Designing a minibinder against an archaeal acylphosphatase

The target is an acylphosphatase, or possibly one domain of it, from an unclassified Candidatus Micrarchaeota. The site is a strand near its C-terminus, together with neighbouring strand and loop residues.

Target sequence: MPADKRVECVARGSVQGVFYRALVKQKASMLGVKGYARNEADGSVRIAAEGSETALRDFLRLIKVDDGRRRVEGLEVKWLDAKNEFDSFSIG

Starting minibinder, 67 residues: DLVERLRREGFEIRLFRDSRGRVYLITLRFRDKEGEFHVVYHNPRSRREVREALRRIEEILERKGLL

In silico complex, binder last:
Amino acid sequence: MPADKRVECVARGSVQGVFYRALVKQKASMLGVKGYARNEADGSVRIAAEGSETALRDFLRLIKVDDGRRRVEGLEVKWLDAKNEFDSFSIG
Amino acid sequence: DLVERLRREGFEIRLFRDSRGRVYLITLRFRDKEGEFHVVYHNPRSRREVREALRRIEEILERKGLL
Repeated sequence: MPADKRVECVARGSVQGVFYRALVKQKASMLGVKGYARNEADGSVRIAAEGSETALRDFLRLIKVDDGRRRVEGLEVKWLDAKNEFDSFSIG
Repeated sequence: DLVERLRREGFEIRLFRDSRGRVYLITLRFRDKEGEFHVVYHNPRSRREVREALRRIEEILERKGLL
């Protein structure tokens, strides 16, 4: 069976104060992806997520939103092997 | 031109343009010892946003000591 993967991301744009982390958690829950989403002082949202490569590719696609209120202008993604650190998806 | 400089230094940076010349996607890919990095800026709404995206890409590379 293929090993799980991990993505570590920085989302930039209109992503704080607009319920973006809640949306990220919703998409993660749909896909069985575990991790966290956290606001950063520079206005970005840091995301760490673990799951199958297929689930993570879908996750990354679904979190690049532009819906009038929330807009992800850029997404920086680092792909890694999973560390198996998470048992749920949390917001911080 | 930042893009031409980065490509000469071996970075896989691409700007995708529509039929009217408008940039609609900017991508950077590179690998280091930790893993693969994919940076995507999509649907910039102005030339200013394109310049800002490129500046952020430069900052990423500077922080990693690659510039």

At the start, the binder's third strand pairs backbone to backbone with the target between E73 and W79, while its second helix faces target R12, R71, E73 and E76. Every structure and every effect on binding described here comes from computation, not from experiment. Each candidate is made from the incumbent, the best design so far, and compared with it.

1. Do N43->Y and R45->Y favour or disfavour binding? They are predicted to disfavour it strongly, and the starting design stays. In that design, binder N43 makes a backbone hydrogen bond to target R71, while R45, in the following loop, lies against R71 and forms a salt bridge with target D66. With two tyrosines, the binder cannot be placed reliably on the target. Losing the charge pair may matter, but the two substitutions cannot be separated.

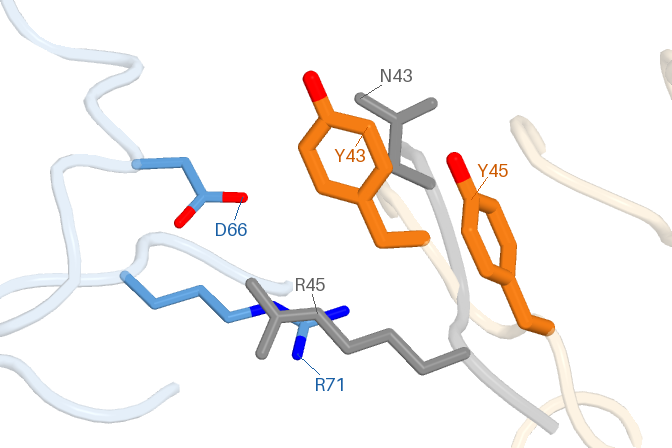
N43->Y and R45->Y near target D66 and R71, with old side chains in gray, new ones in orange and target residues in blue. In every panel, a dashed line is a polar contact in that particular model; a bond that most other predictions lack is treated as absent in the text.

2. Is the variant with F37->Y and Y41->W an upgrade or a downgrade? A predicted downgrade, so it is set aside. Both positions lie on the binder's third strand. Either ring at 37 rests against target K78, and W41 keeps the tyrosine's contacts with target E73 and G74 while also reaching R12. However, binder R56 stops packing against that arginine, and binder H38 leaves target W79. The bulkier tryptophan may be crowding its neighbours.

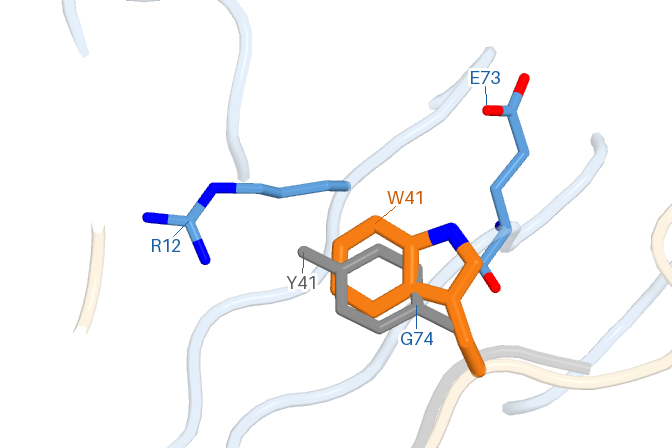
Y41->W beside target R12, E73 and G74.

3. Do E9->K and F37->Y sacrifice binding strength? No, predicted strength improves greatly, and this candidate becomes the incumbent. Position 9, in the binder's first helix, has no steady target contact with either charge, and Y37 lies against target K78 as the phenylalanine does. The contacts do not explain the gain, and neither substitution can take the credit alone.

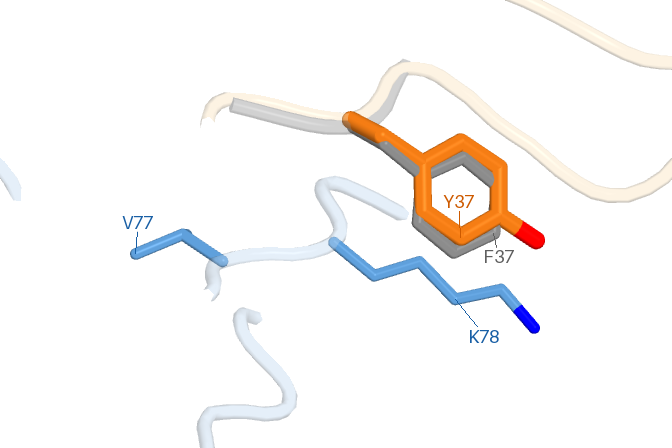
F37->Y beside target V77 and K78.

4. Any binding penalty from E34->D and P44->I? Yes, a large predicted penalty, and the incumbent stands. Binder E34, in a loop, forms a salt bridge with target K78, whereas D34 only grazes target K78, W79 and L80. Aspartate has the same charge but is one carbon shorter, so reach may be the problem. Position 44 hardly meets target R71 in either form. New hydrogen bonds from binder Y37 to target K78 and binder N43 to target D66 do not rescue the candidate.

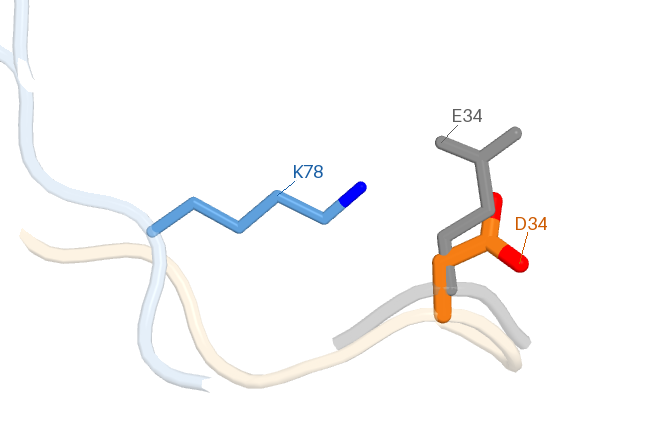
E34->D near target K78.

5. Could E34->K and E49->R boost affinity for the target? No, they are expected to reduce it sharply, and neither is kept. In the incumbent, binder E34 pairs with target K78, and E49, on the binder's second helix, pairs with target R71. After both charge reversals, no dependable bound arrangement emerges. A plausible reason is that two attractions have become repulsions.

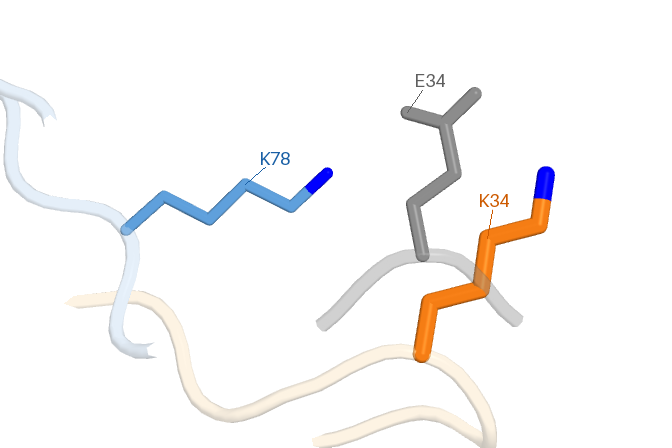
E34->K near target K78.

6. Is binding favoured or disfavoured by Y37->A and I60->N? It is disfavoured in the prediction, so the incumbent remains. Binder A37 still touches target K78, and N60, on the second helix, trades packing against target E76 for a hydrogen bond. Salt bridges appear from binder D32 to target K78 and binder K64 to target E76, but binder E34 nears the like-charged target E8. Target W79 also loses its backbone pairing with binder E36 and its packing with binder H38. Fraying at that end of the strand may outweigh the new polar contacts.

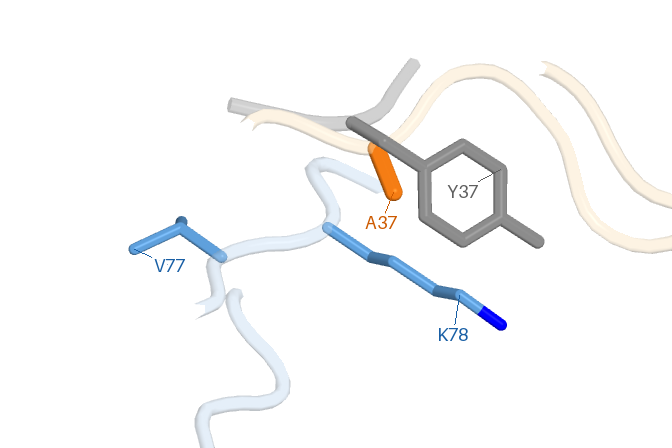
Y37->A beside target V77 and K78.

7. For binding, is R45->W an upgrade or a downgrade? A steep computed downgrade, and it is dropped. In this incumbent, binder R45 lies against target R71 despite their shared charge, as the flat ends of arginines can. Tryptophan is also large and flat, yet it leaves the binder without a trustworthy placement. This lone substitution suggests that the loop needs more than bulk, perhaps arginine's charge or flexibility.

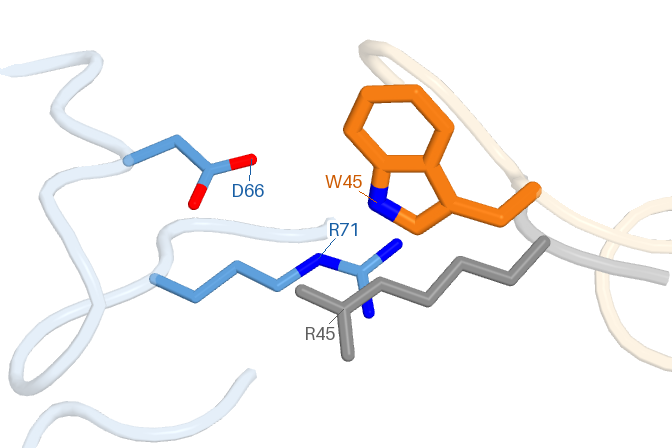
R45->W near target D66 and R71.

8. Do E34->W and R45->Q cost binding strength? Yes, much of the modelled strength is sacrificed, and the incumbent holds. Binder W34 merely brushes target K78 and L80, giving up the salt bridge to K78. Q45 keeps the packing against target R71 and removes the like-charge pairing. Elsewhere, binder Y37 gains a hydrogen bond to target K78, and binder Y41 loses touch with target E73. The lost bridge may contribute, though either substitution could be responsible.

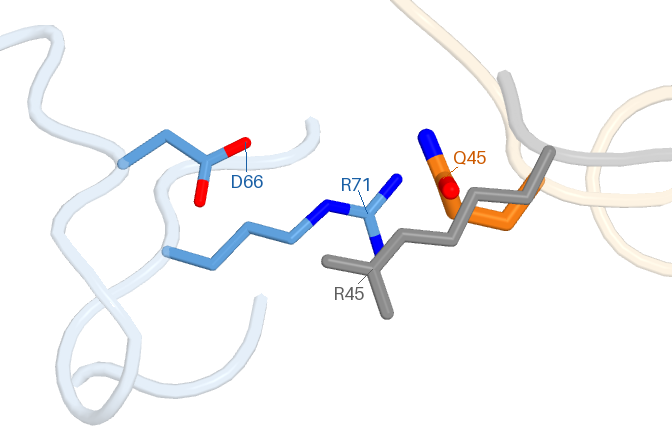
R45->Q near target D66 and R71.

9. Is there a binding penalty for V39->F and R45->Y? Yes, a heavy one is predicted, and both are discarded. Binder V39, midway along the pairing strand, sits against target E76, and R45 against target R71. With the two aromatic rings, the complex is too uncertain for its contacts to be read. The result fits a preference for arginine at 45 and says little about F39 alone.

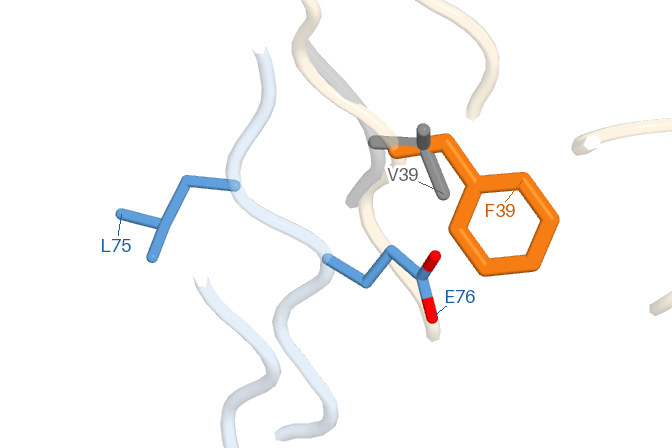
V39->F beside target L75 and E76.

10. Could P44->L and E52->R raise affinity? Yes, they are expected to, and the candidate takes over as incumbent. L44, at the end of the binder's third strand, only skims target R71 and E73. On the second helix, E52 has no steady partner, whereas R52 forms a salt bridge with target E73. Binder N43 also gains a hydrogen bond to target D66. The new bridge is a tempting explanation, but replacing proline also frees the backbone, and the two changes come together.

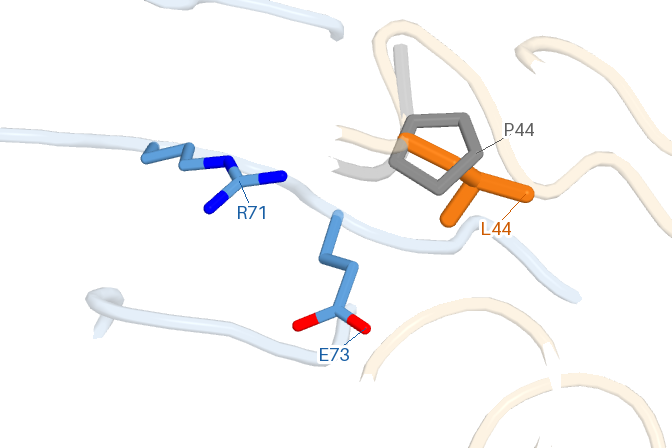
P44->L near target R71 and E73.

11. Does H42->F favour or disfavour binding? It favours predicted binding and is carried forward. Binder H42 packs against target K64 and hydrogen-bonds to the backbones of target V72 and E73, while F42 makes only glancing contact with E73 and G74. The binder shifts, however. Its Y37 leaves target K78 and replaces E36 as the backbone partner of target W79, while E36 settles against target K78 and L80. Binder E34 loses its salt bridge. The gain may come from this realigned strand more than from the new ring's own contacts.

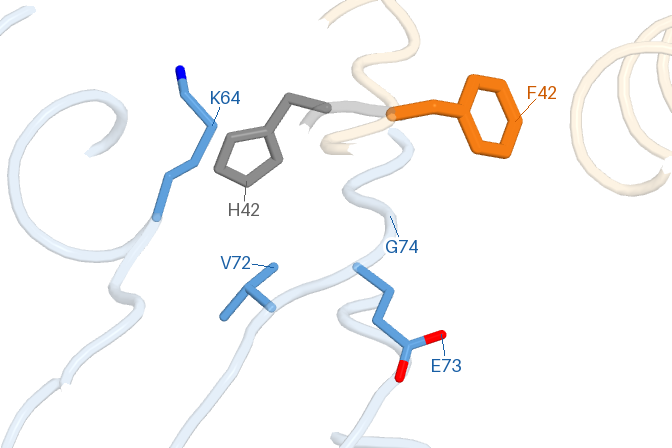
H42->F among target K64, V72, E73 and G74.

12. Is Y37->A with R45->D an upgrade or a downgrade? A large downgrade in predicted binding, so the incumbent stays. Binder A37 keeps the backbone bond to target W79 but loses the ring's packing against it. In the incumbent, binder R45 both bridges to target D66 and rests on target R71, and D45 exchanges these contacts for a salt bridge with R71. Complementing that one charge apparently cannot make up for what the pair removes.

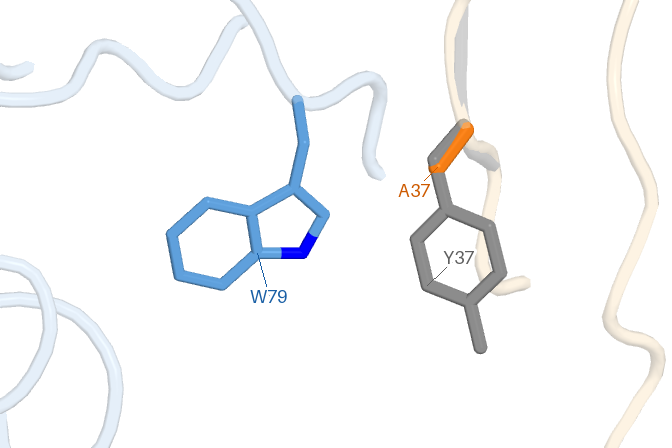
Y37->A beside target W79.

13. Do Y41->F and R45->S sacrifice binding strength? Yes, computed strength falls steeply, and neither is retained. Binder Y41 pairs with the backbone of target L75 and nestles against target K64, L75 and V77, while R45 engages target D66 and R71. The variant yields no reliable complex. Phenylalanine lacks only a hydroxyl, whereas serine lacks arginine's reach and charge, so position 45 is the likelier cause, though that is unproven.

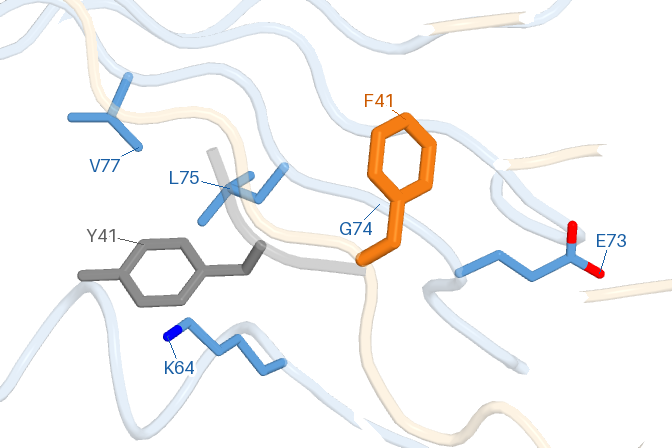
Y41->F among target K64, E73, G74, L75 and V77.

14. Any penalty from Y37->D and R45->F? Yes, a severe one in modelled binding, and the incumbent is unchanged. Binder D37 holds the backbone bond to target W79 without the side-chain packing. F45 touches target D66 and R71 but cannot form a salt bridge, and binder N43 loses its backbone hydrogen bond to R71. Filling the space at 45 seems insufficient, although the loss of the ring at 37 may share the blame.

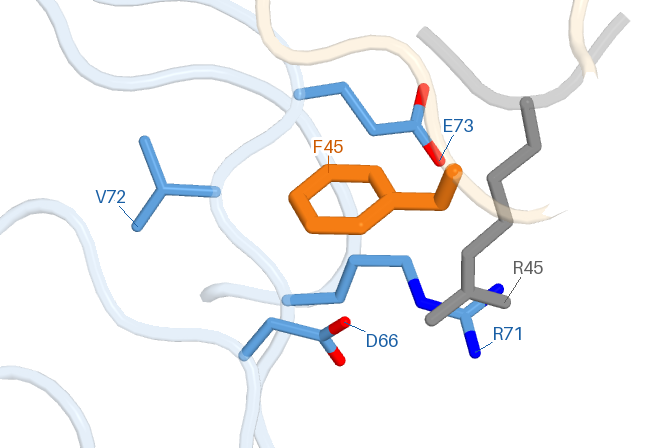
R45->F near target D66, R71, V72 and E73.

15. Could E49->K boost affinity? No, it is predicted to reduce it greatly, and the glutamate stays. Binder E49 forms a salt bridge with target R71 while sitting near the like-charged target E73. Lysine might in principle pair with E73, but it finds no lasting partner, and a new contact between binder N43 and E73 does not compensate. This single substitution suggests that the charge facing R71 is what matters here.

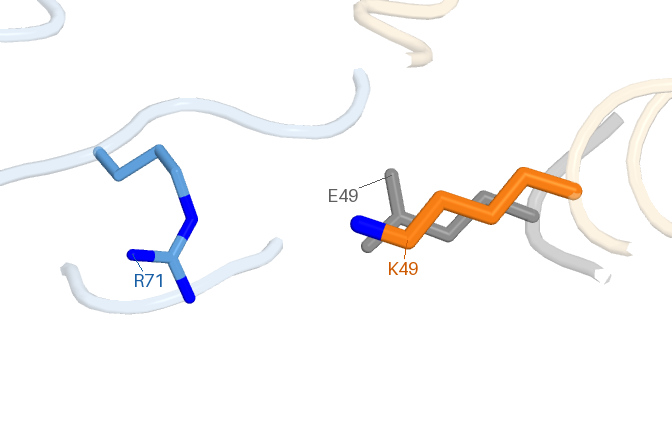
E49->K near target R71.

16. Do L6->I, F11->L and K64->L in the binder favour or disfavour binding? They are predicted to favour it, and all three join the incumbent. They sit in the first helix, a loop and the second helix respectively, with no steady target contact before or after. Binder F42 gains packing against target G74, while Y41 loses packing against target L75 and V77, and N43 loses a hydrogen bond to the backbone of target V72. These contacts do not explain the improvement, which may arise within the binder's own fold.

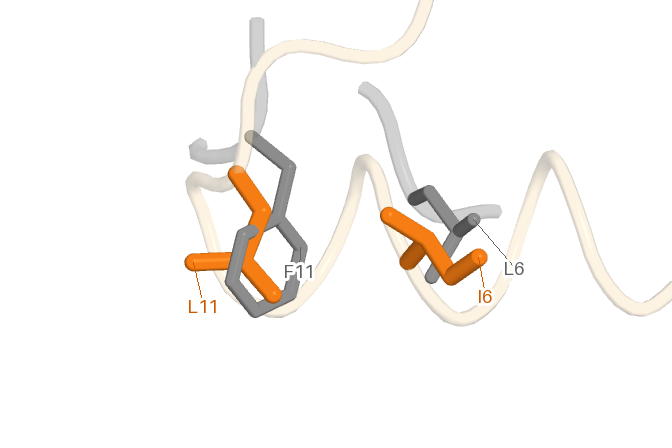
L6->I and F11->L, with no target residue close enough to be drawn.

17. Is the variant with Y37->F and R52->E an upgrade or a downgrade? Neither; predicted binding moves sideways, and the incumbent is kept. Binder F37 preserves both the backbone bond and the packing with target W79, suggesting that the hydroxyl is dispensable. E52 gives up the salt bridge to target E73, and binder E36 loses its bridge to target K78 and its contact with L80. Unless the substitutions offset each other, these bridges add little, which cautions against crediting R52 alone in candidate 10.

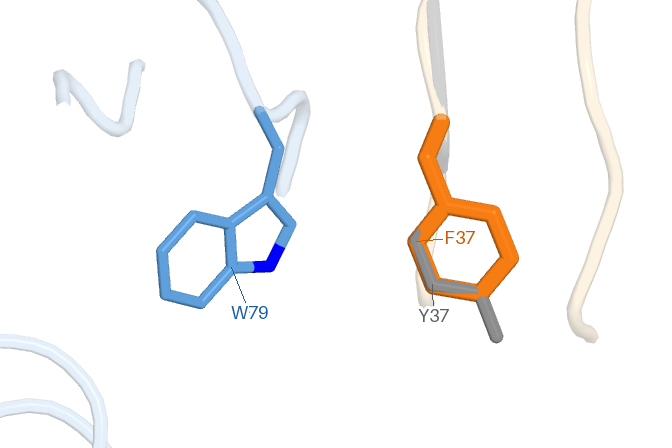
Y37->F beside target W79.

The best design overall is candidate 16, which carries L6->I, E9->K, F11->L, F37->Y, H42->F, P44->L, E52->R and K64->L. Its predicted binding is far better than that of the start, and its interface is modelled with confidence.

Final sequence: DLVERIRRKGLEIRLFRDSRGRVYLITLRFRDKEGEYHVVYFNLRSRREVRRALRRIEEILERLGLL

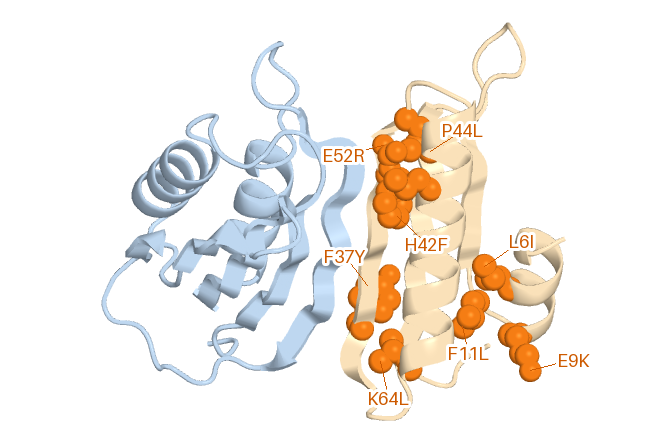
The whole final complex, with the target in pale blue, the binder in pale orange and side chains that differ from the start as orange spheres.

What, then, does this target want from a binder? The predictions favour a strand that pairs with its own, with binder Y37, V39, Y41 and N43 bonding to the backbones of target W79, V77, L75 and E73 respectively. They favour phenylalanine over histidine at binder position 42 and appear to prefer an aromatic ring at 37, against target W79. In the best design, the binder's second helix also covers target E76 with R56 and I60.

The clearest side-chain preferences are arginine at binder position 45, reaching target D66 and lying against R71, and glutamate at 49, pairing with that same R71. The salt bridge from position 52 looks optional, and the one from 34 is expendable once the strand shifts. The predictions argue against a positive charge at 49, against any of the tested replacements for R45 and, less certainly, against removing the ring at 37.